# Side-chain replacements in a minibinder against a response regulatory domain

The target is a response regulatory domain-containing protein from Alphaproteobacteria.

Target sequence: MPTEKRALVLIVEDEALVRMHGCAVLEGAGFGVLEAGSADEAVGILEQHGDIRLLFSDVDLPGGMTGIELAALVHKRWPGIGLLLTSGHQRPQAADLPDDGLFLRKPWKERDVVDRLRAILDRR

The starting binder, 81 residues long: SKIILKIIKRIFKQAKSADYLIKMRKQFKKFAKYLKEFLAAAAADDDDDDDEVDDVKEFLSSAEWILNYMDSKIEKFKKKQ

Here is the predicted structure of the unmutated complex.
């Protein structure tokens, strides 16, 4: 009998220690975690893993694709994935988020991330 | 928090070269700045007494010691090369 599979979160964060911290927080809360350091890496992981339930992404990703653009792409291509975005800049615009996307201002508290991800999972 | 300390211990266990530690030292400074911003935000929300805030304060109080320890380890790796 397979063990109950934990909900799989893809964390997207370019700063290595912030990413390691987020990964450890989510693993400690009972999530399975995959990591990406860029939006391009995140898309590659999403294309290879059909069981990802949640995306937790920084808006302020360096390179070509921003976290807002990544969120829009994920919402379009994988509409079953719940979205949580985070940024050091405090300018969340509801029109810029997919319909059920949530936002956390950096720096975030460990419990706030966990609670929002669980809330996204609890919606049907 | 306990999680932050585990991450730092893991970095030192995984450190196999001076180059790795030099990179991680830069990342550690950025992370310490991030945590200082966390404390400032927690104080503004009158939320500065929870366990996560206390763990961050304890970690930051040791930050200079941790940076000096990284420098010592970097020098040891350079002498082995």

The target's site combines a largely helical stretch from Glu15 to Val25, the strand residue Glu35, and a segment from Lys106 to Glu110. All structures and binding outcomes here come from computation, and none has been measured in the laboratory.

## 1. F31R

Q: What does F31R, in the binder's second helix, do?

A: Predicted binding is reduced. Phe31 rests against the target's Leu17, Val18 and His21, whereas the arginine variant cannot be placed reliably. A flexible, charged side chain probably suits this mostly nonpolar patch less than a ring does.

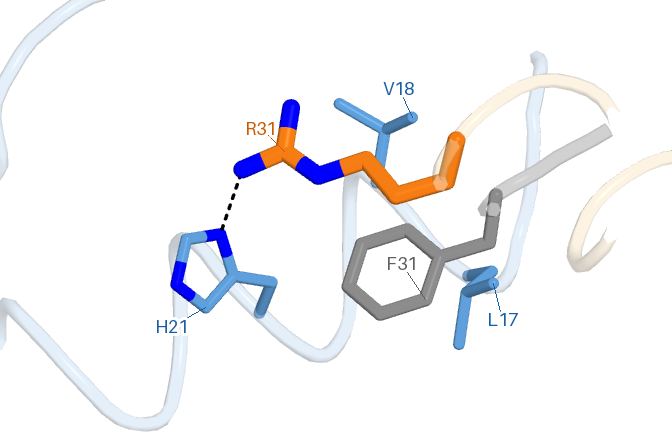
F31R near Leu17, Val18 and His21, with the old side chain gray, the new one orange and target residues blue. Dashes in these pictures mark polar contacts in a single prediction; the text goes by what most predictions agree on, which may be fewer bonds.

## 2. E52W

Q: How does E52W fare in the third helix?

A: It greatly reduces predicted binding. Glu52 touches the target's Lys109 and Glu110 and hydrogen-bonds to the Glu110 backbone, despite the like charge nearby. Tryptophan yields no dependable model, perhaps because its bulky ring cannot reproduce that arrangement.

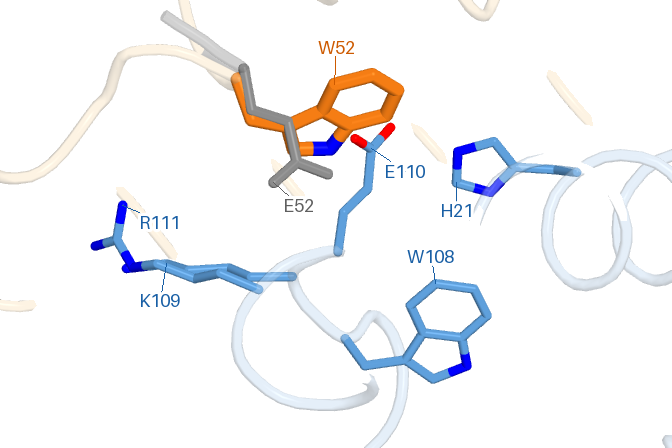
E52W laid onto the earlier pose, near the target's His21 and Trp108 to Arg111.

## 3. Y34E

Q: What follows from Y34E in the second helix?

A: This variant has reduced predicted binding. Tyr34 lies against the target's Val18, Lys106 and Pro107, and with glutamate the binder's position becomes uncertain. A charged carboxylate is likely a poor substitute for the ring's broad surface.

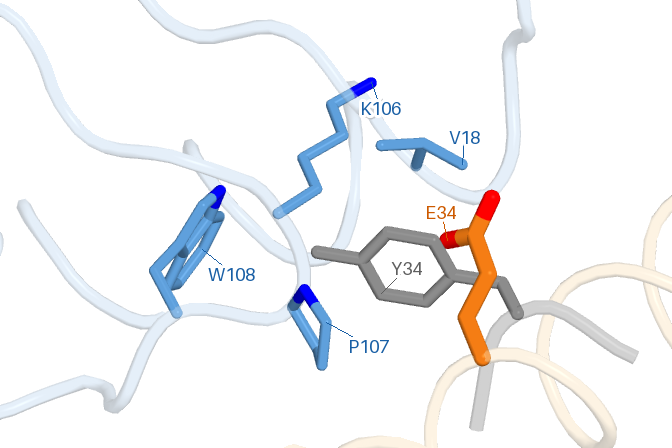
Y34E with the target's Val18, Lys106, Pro107 and Trp108.

## 4. E52N

Q: And if Glu52 becomes asparagine, E52N?

A: Predicted binding is reduced, with no trustworthy placement. Asparagine removes the like charge beside the target's Glu110, but it is also shorter and may fail to reach the backbone there.

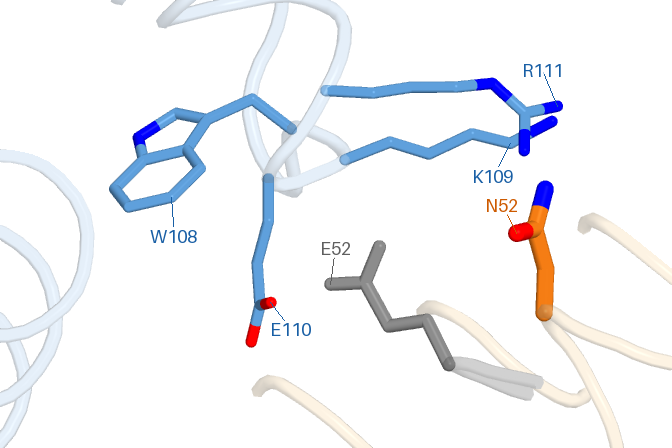
E52N laid onto the earlier pose, near the target's Trp108 to Arg111.

## 5. I11N

Q: What happens with I11N in the first helix?

A: Predicted binding is sharply reduced. Ile11 meets the target's Leu17, one hydrocarbon side chain against another. The variant has no reliable bound structure, plausibly because a polar amide gains little beside leucine.

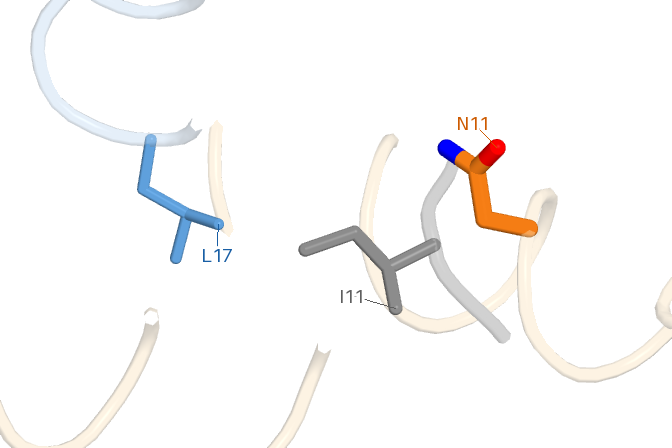
I11N laid onto the earlier pose, beside the target's Leu17.

## 6. E52D

Q: What does exchanging one acid for another, E52D, bring?

A: It brings a large reduction in predicted binding, and the complex is uncertain. Aspartate keeps the charge but is a methylene shorter, suggesting that reach toward the target's Glu110 backbone matters.

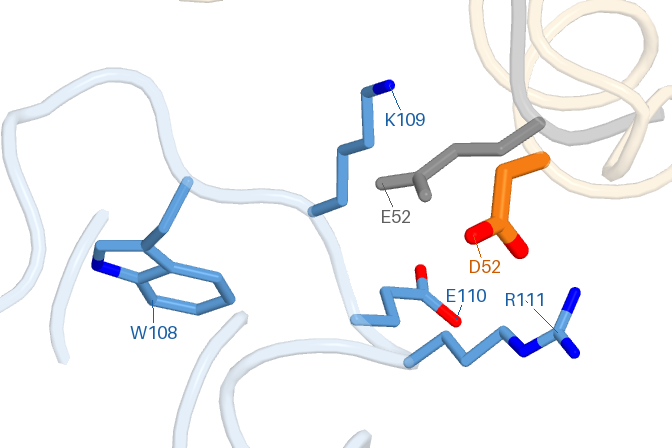
E52D with the target's Trp108 to Arg111.

## 7. I7V

Q: How does I7V fare in the first helix?

A: Predicted binding is improved, and this variant becomes the running best. Valine keeps isoleucine's contacts with the target's Met20 and His21, while the binder's Ile3 newly touches the target's Glu110. Shedding a carbon may let the helix settle more comfortably.

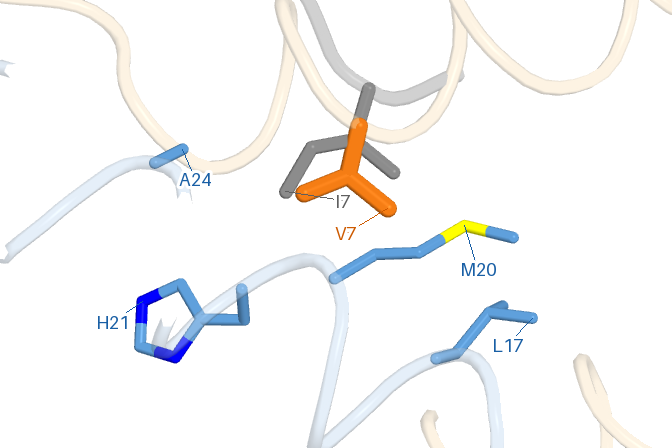
I7V with the target's Leu17, Met20, His21 and Ala24.

## 8. D19S

Q: What does D19S, in the second helix, do to the running best?

A: Predicted binding is essentially unchanged, and the replacement is not kept. Neither aspartate nor serine makes lasting contact with the target. The binder's Glu52 stops touching the target's Lys109, at no evident cost.

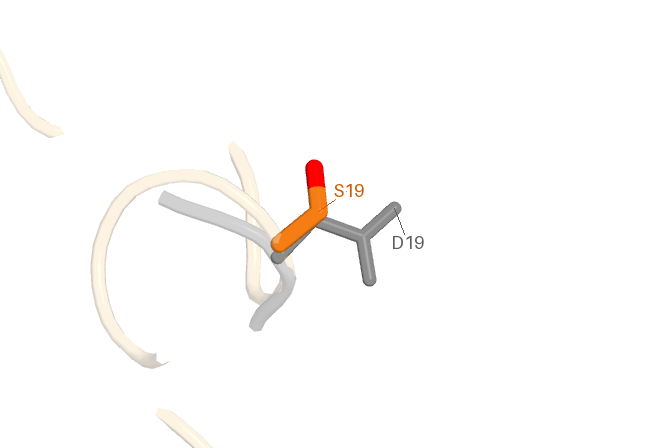
D19S, with no target residue close enough to be drawn.

## 9. Y34H

Q: What about a different ring at binder position 34, Y34H?

A: Predicted binding is greatly reduced, and no convincing complex emerges. Histidine is smaller and more polar than tyrosine, so it may cover the target's Val18, Lys106 and Pro107 poorly. Together with Y34E, this suggests a need for a large ring.

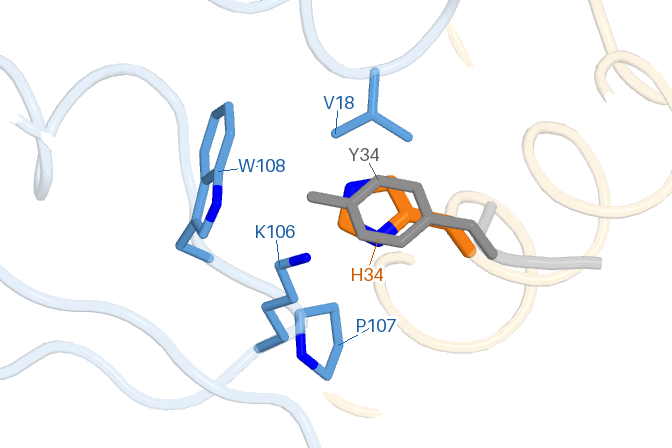
Y34H with the target's Val18, Lys106, Pro107 and Trp108.

## 10. K30E

Q: What comes of K30E in the second helix?

A: The replacement reduces predicted binding. Lys30 forms a salt bridge with the target's Glu15, whereas glutamate finds no steady partner and probably repels that acid. The binder's Ile3 also loses the target's Glu110, and its Val7 loses the target's His21.

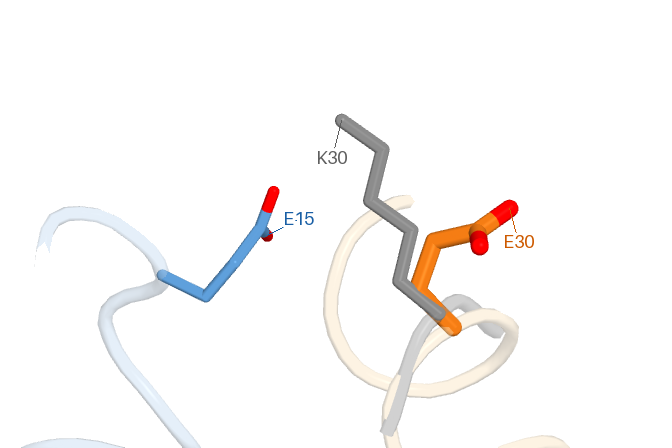
K30E beside the target's Glu15.

## 11. I11V

Q: How does the first helix respond to I11V?

A: With valine here, predicted binding is improved, giving a new running best that also carries I7V. Where isoleucine pressed against the target's Leu17, valine only grazes Leu17 and Met20, and the binder's Gln27 gains a hydrogen bond to the target's Glu15. Unlike asparagine, valine stays nonpolar, and its smaller size may permit a better overall fit.

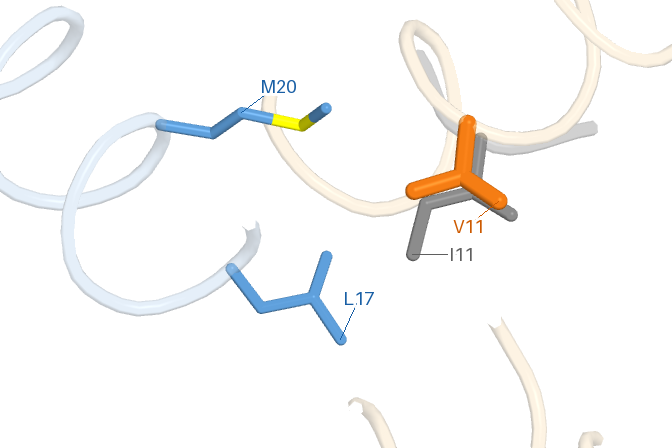
I11V with the target's Leu17 and Met20.

## 12. I3V

Q: What does I3V do near the start of that helix?

A: It leaves predicted binding about unchanged and is not carried forward. Ile3 touches the target's Ala24, Val25 and Glu110, while valine keeps only Ala24. The lost contacts apparently contribute little.

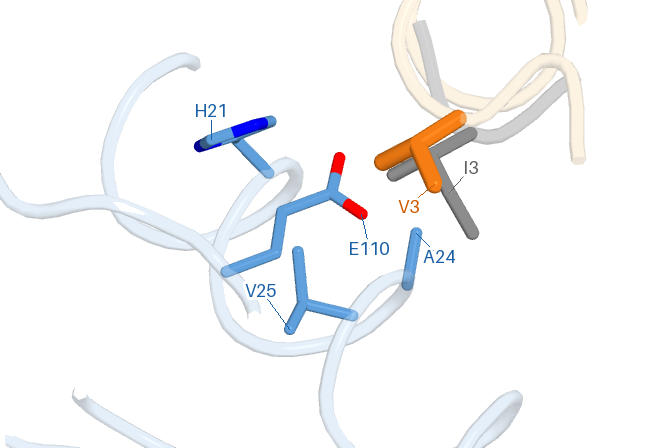
I3V with the target's His21, Ala24, Val25 and Glu110.

## 13. F31Y

Q: What results from adding a hydroxyl, F31Y?

A: Predicted binding is improved, so F31Y joins both valines in the running best. Tyrosine preserves the ring's contacts with the target's Leu17, Val18 and His21, and adds a hydrogen bond to His21. The binder's Ile3 and Lys6 also pick up the target's His21 and Ala24, respectively. Supplying a polar group while keeping the ring probably distinguishes tyrosine from arginine.

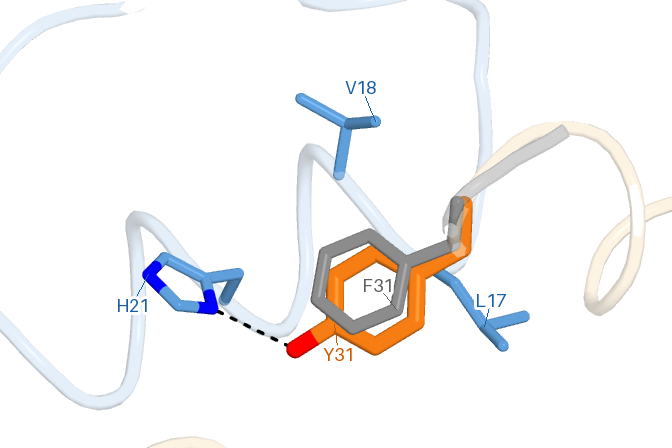
F31Y with the target's Leu17, Val18 and His21.

## 14. E52D

Q: How does E52D behave in the present running best?

A: Predicted binding is reduced. Aspartate loses both the direct contact with the target's Glu110 and the hydrogen bond to its backbone, yet the like charges stay close. The binder's Val11 also slips off the target's Leu17. The shorter acid seems to keep glutamate's drawback without its benefit.

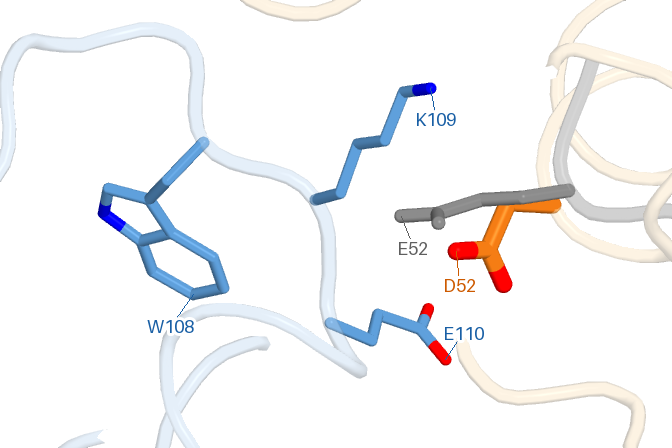
E52D with the target's Trp108, Lys109 and Glu110.

## 15. K30V

Q: And a nonpolar residue at binder position 30, K30V?

A: Predicted binding is more or less unchanged, so Lys30 stays. Valine still touches the target's Glu15 but forms no salt bridge, while the binder's Ser1 gains a hydrogen bond to the target's Glu110. The bridge looks dispensable here, suggesting that K30E suffers more from the added negative charge.

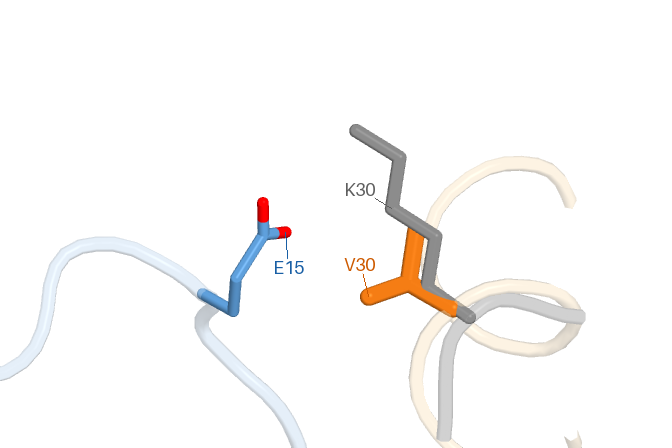
K30V beside the target's Glu15.

## 16. I3V

Q: What does I3V do with Tyr31 in place?

A: The running best stands, as predicted binding is effectively unchanged. Isoleucine touches the target's His21, Ala24 and Val25, and valine trades Ala24 for Glu110. Either side chain appears to fit.

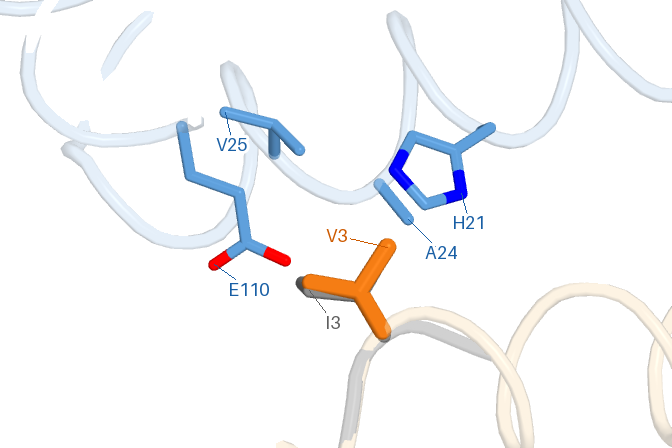
I3V with the target's His21, Ala24, Val25 and Glu110.

## What the predictions favor

The best design overall carries I7V, I11V and F31Y. Its predicted binding is greatly improved over the start, and its interface is modelled with confidence.

Final sequence: SKIILKVIKRVFKQAKSADYLIKMRKQFKKYAKYLKEFLAAAAADDDDDDDEVDDVKEFLSSAEWILNYMDSKIEKFKKKQ

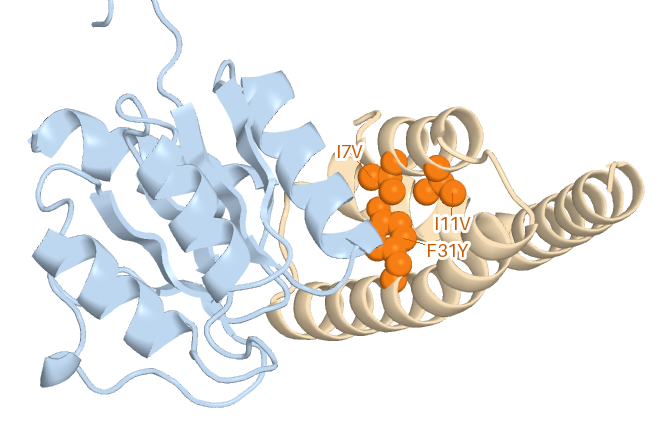
The final complex, with the target pale blue, the binder pale orange and side chains that differ from the start as orange spheres.

Against the target's Leu17, Met20 and His21, the predictions favor compact nonpolar side chains, with valine preferred to isoleucine at binder positions 7 and 11. Position 3 accepts either. Large aromatic rings suit the binder's second helix: Tyr31 covers the target's Leu17 and Val18 and hydrogen-bonds to His21, while Tyr34 spans Val18, Lys106 and Pro107. At binder position 52, glutamate reaches the target's Glu110 backbone and outperforms every alternative tried.

The modelled interface also has salt bridges from the binder's Arg10 and Asp47 to the target's Glu35 and Lys109, respectively, and the binder's Phe38 lies against the target's Pro107 and Lys109, though no variant tests these residues.

The predictions argue against asparagine at binder position 11, arginine at 31, glutamate or histidine at 34, and shorter or much bulkier side chains at 52. Position 30, facing the target's Glu15, tolerates lysine or valine, but an acid there is best avoided.